Mutating a minibinder against an Hpt domain protein

The target is a histidine phosphotransfer (Hpt) domain protein from Rhodobacterales, and the sequence shown may be one domain of a larger protein. The site lies on its helices and mixes acidic, basic and hydrophobic side chains.

Target sequence: MIDWARVRELQDEIGADDFGEIVEVFMEEVEAAIGALPDADKGSELEELMHLIKGCAWNLGFRELGKLCAAGEAAAEAGNGGSVDIDAVMQAFEAAQKVFTEGLQEQRVA

Starting minibinder, 89 residues: SLEEVAKLLIAVFKGEEPGDVEVEGVELLKNPKFISILYKDKDGEEGAAALRVKKAFKEVKERLPEKEREEFEKELKEANPKLFEIYNQ

Structure prediction before any mutation:
Amino acid sequence: MIDWARVRELQDEIGADDFGEIVEVFMEEVEAAIGALPDADKGSELEELMHLIKGCAWNLGFRELGKLCAAGEAAAEAGNGGSVDIDAVMQAFEAAQKVFTEGLQEQRVA
Amino acid sequence: SLEEVAKLLIAVFKGEEPGDVEVEGVELLKNPKFISILYKDKDGEEGAAALRVKKAFKEVKERLPEKEREEFEKELKEANPKLFEIYNQ
Repeated sequence: MIDWARVRELQDEIGADDFGEIVEVFMEEVEAAIGALPDADKGSELEELMHLIKGCAWNLGFRELGKLCAAGEAAAEAGNGGSVDIDAVMQAFEAAQKVFTEGLQEQRVA
Repeated sequence: SLEEVAKLLIAVFKGEEPGDVEVEGVELLKNPKFISILYKDKDGEEGAAALRVKKAFKEVKERLPEKEREEFEKELKEANPKLFEIYNQ
């Protein structure tokens, strides 16, 4: 589920002219971090990646991705990084990205 | 301090009391035009703010008490000289 109230808040915070740019920056950072997950150690590298993805998710309103990454960050910090379901994180991002992109396209047309 | 500035910005832009906010991170994005602040609000819910760096600095100059502003300026200059140049514009 996308927090569209947060998405509108982000647009107001940054301004319409820069909104597309900051969204692209967040997306690129998430994509890079997700690409690094298979090779990350299950300790500090995983913790850092989870923290980074969480921050981008909160800004974009990707609530499910943010929750998964908050839990993953905590698990890695506690020494339980092996319990983090990397595939679930990847699937949550893909689903959120699709819904987000479709929702923005509807706003532009409308 | 940087944390005190982040709390001020959250208070101004989100309507929270600075004492009720726990800052979890301040991130300079790849594009130095933007800054992101992650925080927990008074109810423990996680939130985020994204700001244009210049707008954030304008609020700091206008609202932060002189003592705290001078401390922030020193910390900013040491941590990120290029941002400090923007701050002084």

All structures and binding effects here are predictions from computer-built interfaces, not measurements. Each step mutates the best design so far, initially the starting minibinder, and is compared with it.

1. Problem: Binder S36, in strand 2, hydrogen bonds to target N59. What does S36D do?
Solution: It is predicted to weaken binding greatly and is dropped. The variant cannot be placed reliably on the target, so its contacts are unknown. A charged carboxylate may be hard to accommodate where the small, neutral hydroxyl sits.

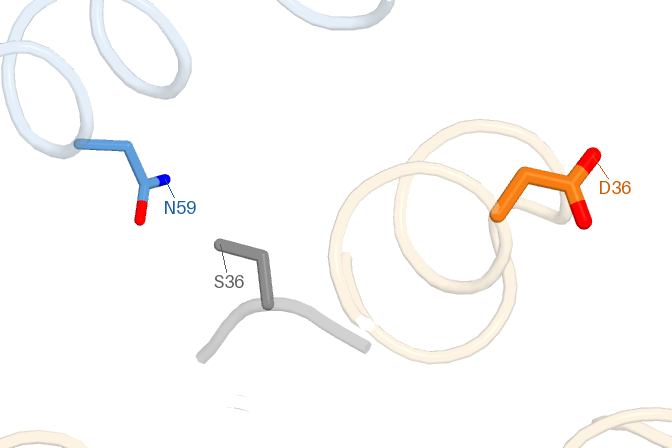
S36D near target N59, with the variant overlaid on the earlier pose, the old side chain gray, the new one orange and target residues blue. Each close-up shows one of several predicted models, with close polar atoms joined by dashes; a bond that most other predictions lack is treated as absent in the text.

2. Problem: Binder K30, in a loop, only brushes target V25, E28 and E29. How does K30R fare?
Solution: The variant is expected to be a stronger binder and becomes the best design so far. R30 forms salt bridges with target E21 and E28 and rests against V25. Arginine's longer reach and broad charged tip probably engage these acids better than lysine can.

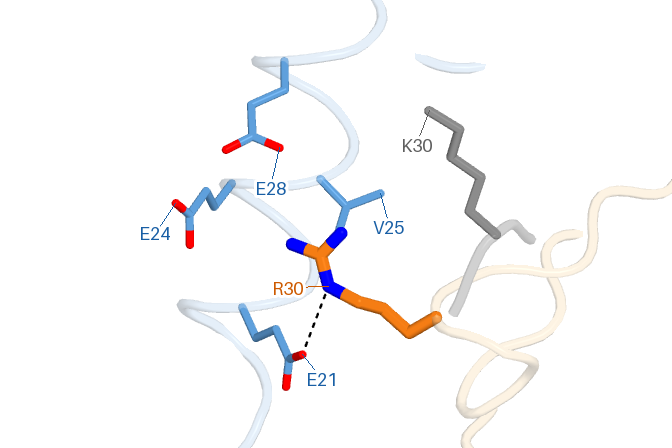
K30R with target E21, E24, V25 and E28, the old binder overlaid on the new pose.

3. Problem: Binder R30 pairs with target E21 and E28 and contacts V25, while binder A49, in strand 3, grazes target R6, E13 and N59. What follows from R30K/A49S?
Solution: A much weaker binder is expected, and neither mutation is kept. No dependable bound arrangement emerges. Giving up the arginine plausibly contributes, but this step cannot separate the two changes.

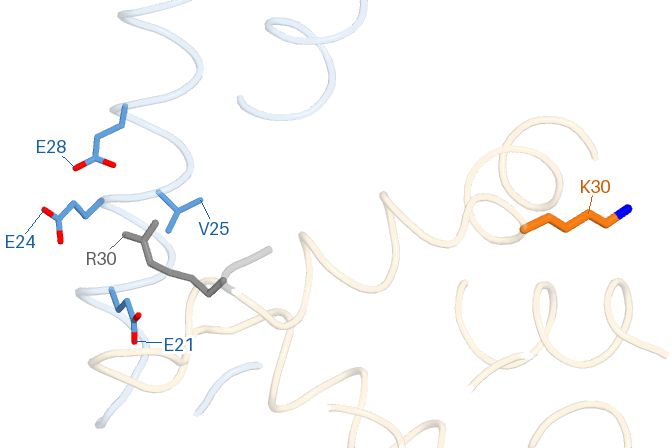
R30K with target E21, E24, V25 and E28, the variant overlaid on the earlier pose.

4. Problem: Binder E27, in strand 1, lies close to the like charge of target E29. What is the effect of E27H?
Solution: The mutation is predicted to weaken binding and is set aside. H27 hydrogen bonds to target E29 and touches L52, but binder R30 shifts toward E29, losing its E21 salt bridge and V25 contact. That loss may outweigh the relief of repulsion.

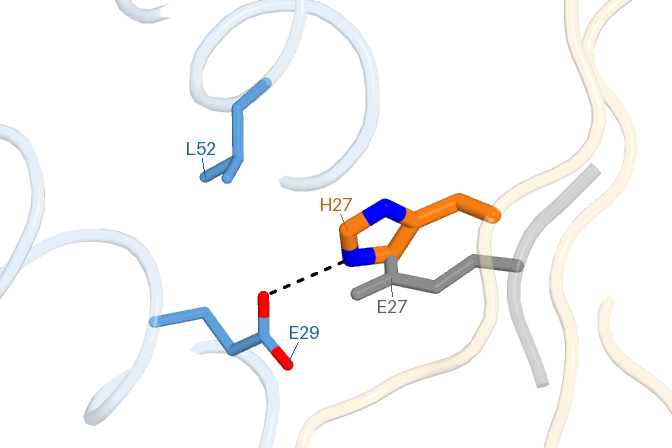
E27H with target E29 and L52.

5. Problem: Binder E27 still faces target E29, and binder K55, in helix 2, skims target D12. What happens with E27H/K55R?
Solution: This variant is expected to be a weaker binder and is not kept. H27 and R30 rearrange as in step 4, while R55 only grazes target E13. The repeated pattern suggests that E27H is responsible.

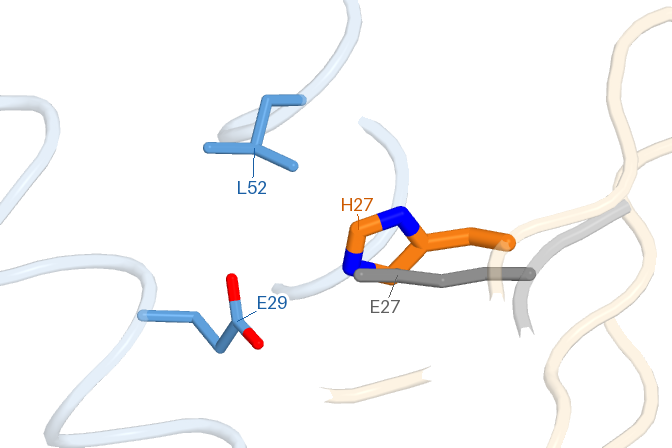
E27H, from the paired mutation, with target E29 and L52.

6. Problem: Binder I10, in helix 1, has no lasting target contact, and binder K55 lies at the edge of target D12. How does I10L/K55R compare?
Solution: Predicted binding is about the same, so the best design so far stands. L10 also makes no lasting contact. R55 hydrogen bonds to the backbone of target E13, a peripheral interaction that seems to add little.

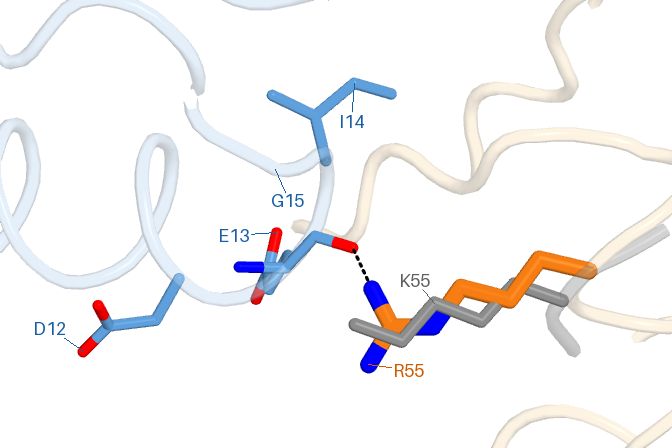
K55R with target D12, E13, I14 and G15.

7. Problem: Binder F34, in strand 2, lies against target I14, D18, E21 and I22, and binder A49 is near target R6, E13 and N59. What comes of F34L/A49K?
Solution: Together they are predicted to weaken binding, and both are discarded. L34 keeps target I14 and I22 but loses D18 and E21. K49 forms salt bridges with target E9 and E13, while binder K14 loses its own to the same acids. The pair may therefore give up packing for a mere exchange of lysines, though neither mutation is isolated.

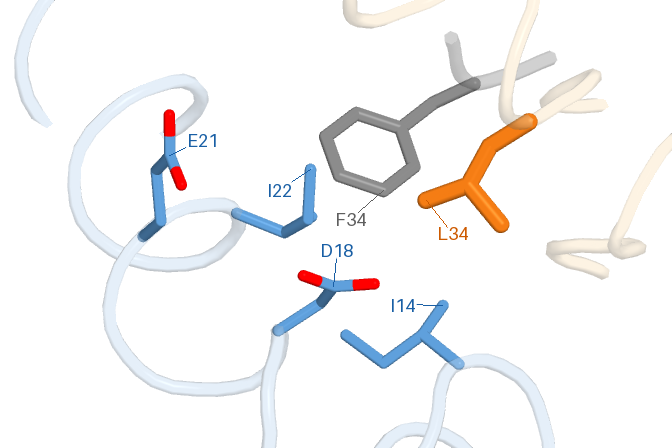
F34L with target I14, D18, E21 and I22.

8. Problem: Binder K55 makes only glancing contact with target D12. What does K55R do alone?
Solution: No real change in binding is predicted, and K55 stays. R55 hydrogen bonds to the backbone of target D12 and E13. At this edge of the interface, such bonds may do little more than replace bonds to water.

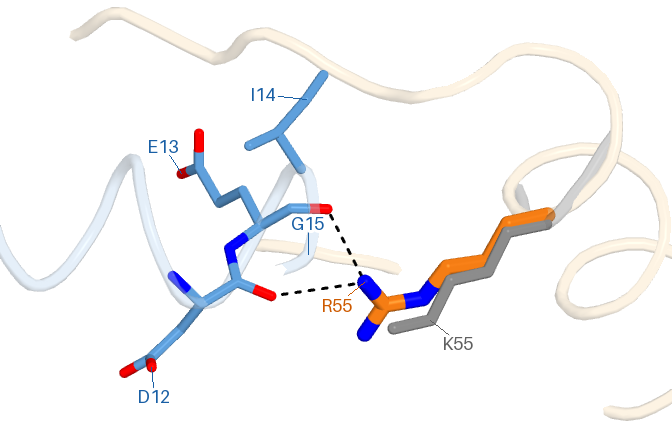
K55R alone, with target D12, E13, I14 and G15.

9. Problem: Binder G47, in strand 3, makes no sustained contact with the target. What is the result of G47R?
Solution: It is predicted to strengthen binding and joins K30R in the best design so far. R47 makes no sustained contact either, but neighboring binder E46 gains packing and a salt bridge with target K54, plus a hydrogen bond to W58. The benefit looks indirect, perhaps because replacing flexible glycine steadies the strand.

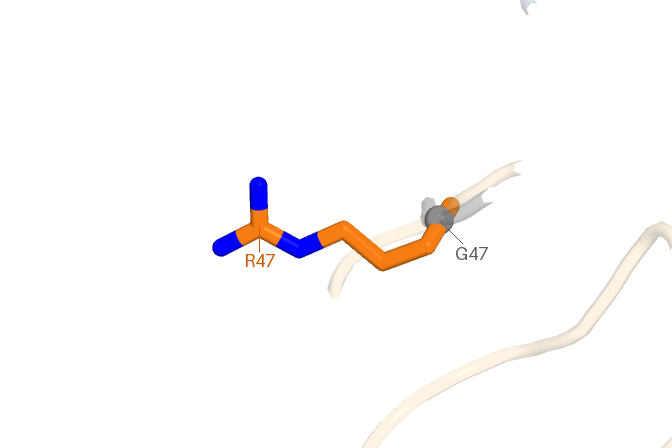
G47R, with no target residue close enough to be drawn.

10. Problem: Binder R30 links target E21 and E28 across V25, and binder A49 lightly meets target R6, E13 and N59. How does R30K/A49S behave with R47 present?
Solution: The pair is predicted to weaken binding sharply and is rejected. K30 lacks the arginine's salt bridges, instead touching target E29 and making a backbone hydrogen bond with it. S49 hydrogen bonds to target E13. The lost bridges probably matter, but the serine could also be costly.

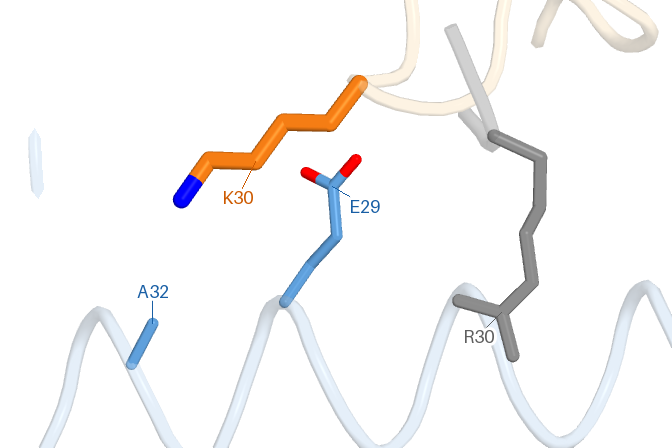
R30K with target E29 and A32, the old binder overlaid on the new pose.

11. Problem: Binder A49 sits just within reach of target R6, E13 and N59. What does A49S do by itself?
Solution: The variant is expected to be a far weaker binder, so A49 remains. S49 hydrogen bonds to target E13, but distant binder R30 loses target E21 and V25, which suggests a shift in how the binder sits. Since this mutation suffices for a large predicted loss, steps 3 and 10 cannot be blamed on R30K alone.

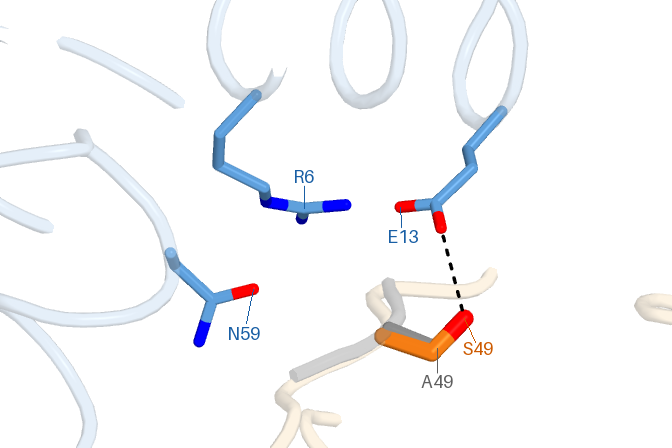
A49S with target R6, E13 and N59.

12. Problem: Binder L38, in strand 2, contacts target G55 and W58, and binder R52, in strand 3, forms a salt bridge with target D18. What does L38W/R52I bring?
Solution: A stronger binder is expected, and both mutations enter the best design so far. W38 keeps target G55 and W58 and also reaches H51, while I52 nestles against target I14 and D18. Broader packing apparently outweighs the lost D18 bridge and binder E46's lost bonds to target K54 and W58. Neither mutation can be credited separately.

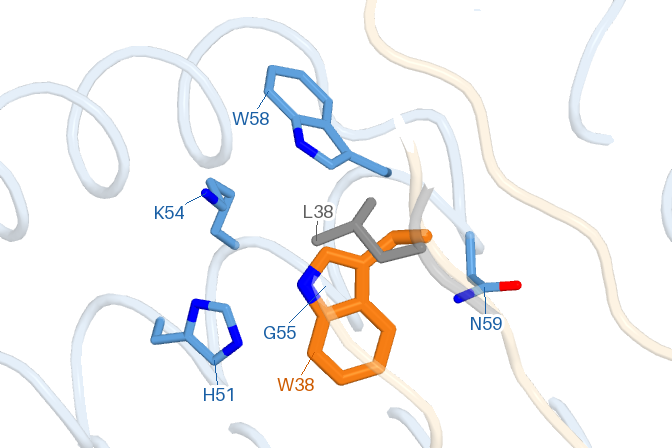
L38W with target H51, K54, G55, W58 and N59.

13. Problem: Binder S36 now touches target F26 as well as hydrogen bonding to N59. How does S36E turn out?
Solution: It is predicted to weaken binding severely, and S36 is retained. E36 preserves both contacts, but binder W38 loses target W58. Together with S36D, this suggests that a larger, negative side chain is poorly suited to the space beside target F26.

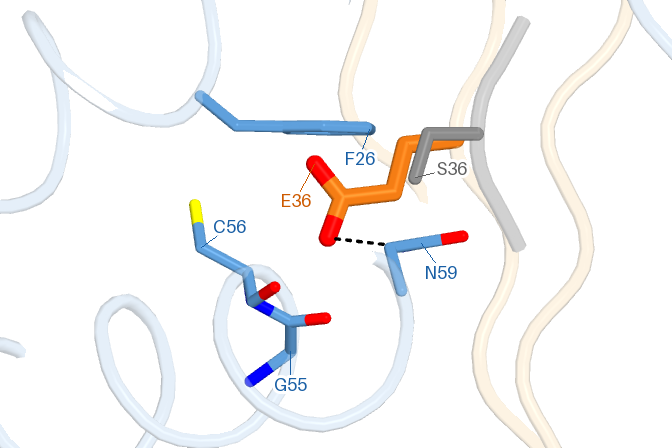
S36E with target F26, G55, C56 and N59.

14. Problem: Binder I52 fits against target I14 and D18. What happens with I52F?
Solution: The variant is expected to be a weaker binder and goes no further. F52 only grazes target E13, I14 and D18. The rigid ring probably cannot settle where branched isoleucine does, so added bulk brings less contact.

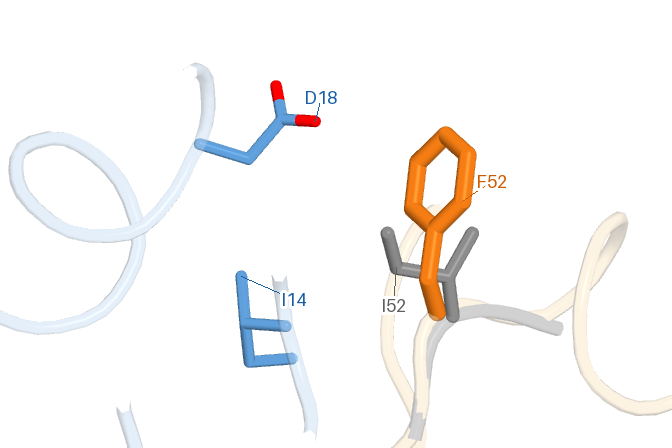
I52F with target I14 and D18.

15. Problem: Binder W38 covers target H51, G55 and W58. Binder A50, in strand 3, touches target I14 and makes a backbone hydrogen bond with E13. What is the effect of W38H/A50L?
Solution: A much weaker binder is expected, and both changes are dropped. L50 adds contacts with target L10, I22 and F26, but H38 retains only G55. Binder E24 also loses target H51 and K54, and binder L29 loses target V25. The smaller ring may cover too little, the leucine may wedge the surfaces apart, or both.

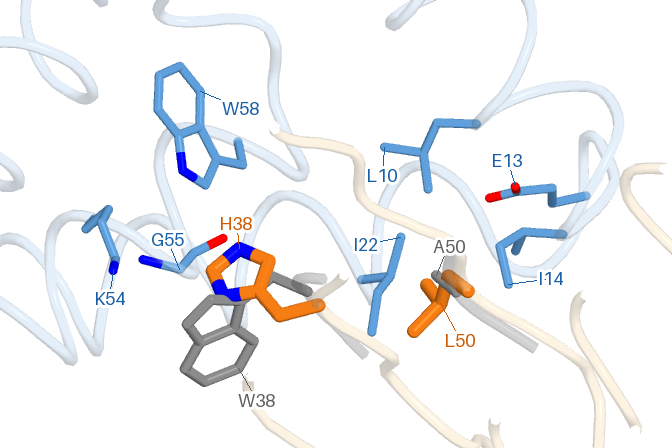
W38H/A50L with target L10, E13, I14, I22, K54, G55 and W58.

16. Problem: Binder A49 has only slight contact with target R6, E13 and N59. How does A49H fare?
Solution: This mutation is predicted to weaken binding greatly and is not adopted. H49 leans on target E13 and hydrogen bonds to it, while binder E24 loses its salt bridge with target K54. As with serine, a polar group engaging E13 may disturb the fit elsewhere, though the contacts do not fully explain so large a drop.

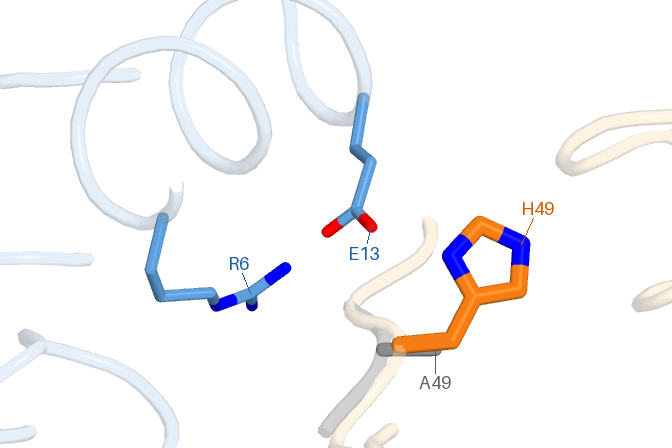
A49H with target R6 and E13.

17. Problem: Binder K33, in strand 2, forms salt bridges with target D18 and E21. What does K33Y do?
Solution: Binding is predicted to stay much the same, and K33 is kept. Y33 lies against target D18 and hydrogen bonds to it, which seems to compensate for the lost charge pairing.

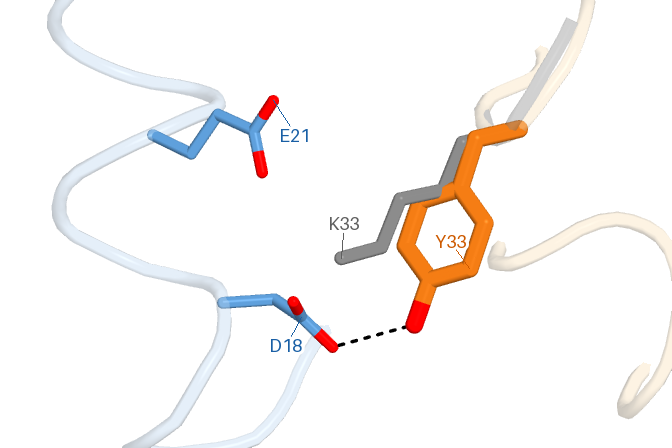
K33Y with target D18 and E21.

18. Problem: Binder E24, in strand 1, has a salt bridge with target K54 and a backbone hydrogen bond with H51. What follows from E24I?
Solution: The variant is expected to be a far weaker binder, so E24 stays. I24 makes no lasting target contact, binder R30 loses target E21 and V25, and binder S36 loses target F26. The glutamate probably anchors this side of the interface in a way an uncharged side chain cannot.

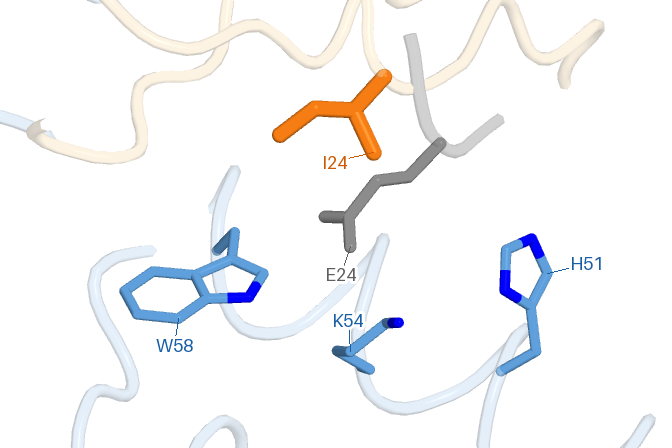
E24I with target H51, K54 and W58.

19. Problem: Binder F34 spans target I14, D18, E21 and I22. How does F34H compare?
Solution: It is predicted to weaken binding, and F34 is retained. H34 keeps target I14, D18 and I22 but no longer reaches E21. A smaller, more polar ring is likely a poorer cover for the two isoleucines.

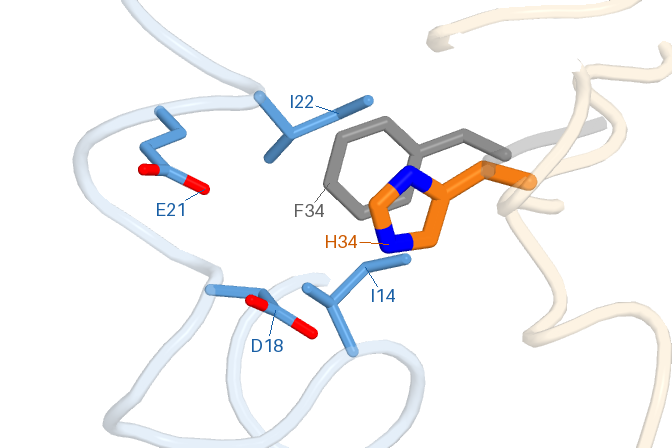
F34H with target I14, D18, E21 and I22.

The best design overall comes from step 12 and carries K30R/L38W/G47R/R52I. Its interface is modelled with confidence, and it is expected to be a much stronger binder than the starting design.

Final sequence: SLEEVAKLLIAVFKGEEPGDVEVEGVELLRNPKFISIWYKDKDGEERAAALIVKKAFKEVKERLPEKEREEFEKELKEANPKLFEIYNQ

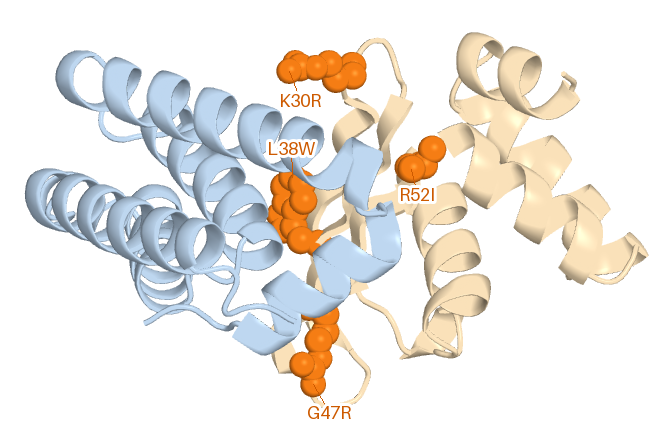
The final complex, with the target pale blue, the binder pale orange and side chains that differ from the start as orange spheres.

The predictions favor a binder whose strands lay well-fitted hydrophobic side chains on the target's helices. Binder F34 covers target I14 and I22, and binder L29 meets target V25 and F26. Binder W38, over target H51, G55 and W58, and binder I52, beside target I14, are favored as a pair.

Around this packing, the predictions favor complementary charges: binder R30 for target E21 and E28, and binder E24 for target K54. Binder K14 pairs with target E9 and E13 but is never mutated. Arginine is preferred to glycine at binder position 47, apparently indirectly, while the substitutions tried at binder positions 10, 33 and 55 make little predicted difference.

The predictions also favor keeping binder S36, A49 and, less certainly, A50 small. They argue against acids at binder position 36, polar replacements at 49, smaller side chains at 34, phenylalanine at 52 and histidine at 27. A new hydrogen bond or a relieved repulsion is no assurance of stronger predicted binding when existing contacts are lost along the way.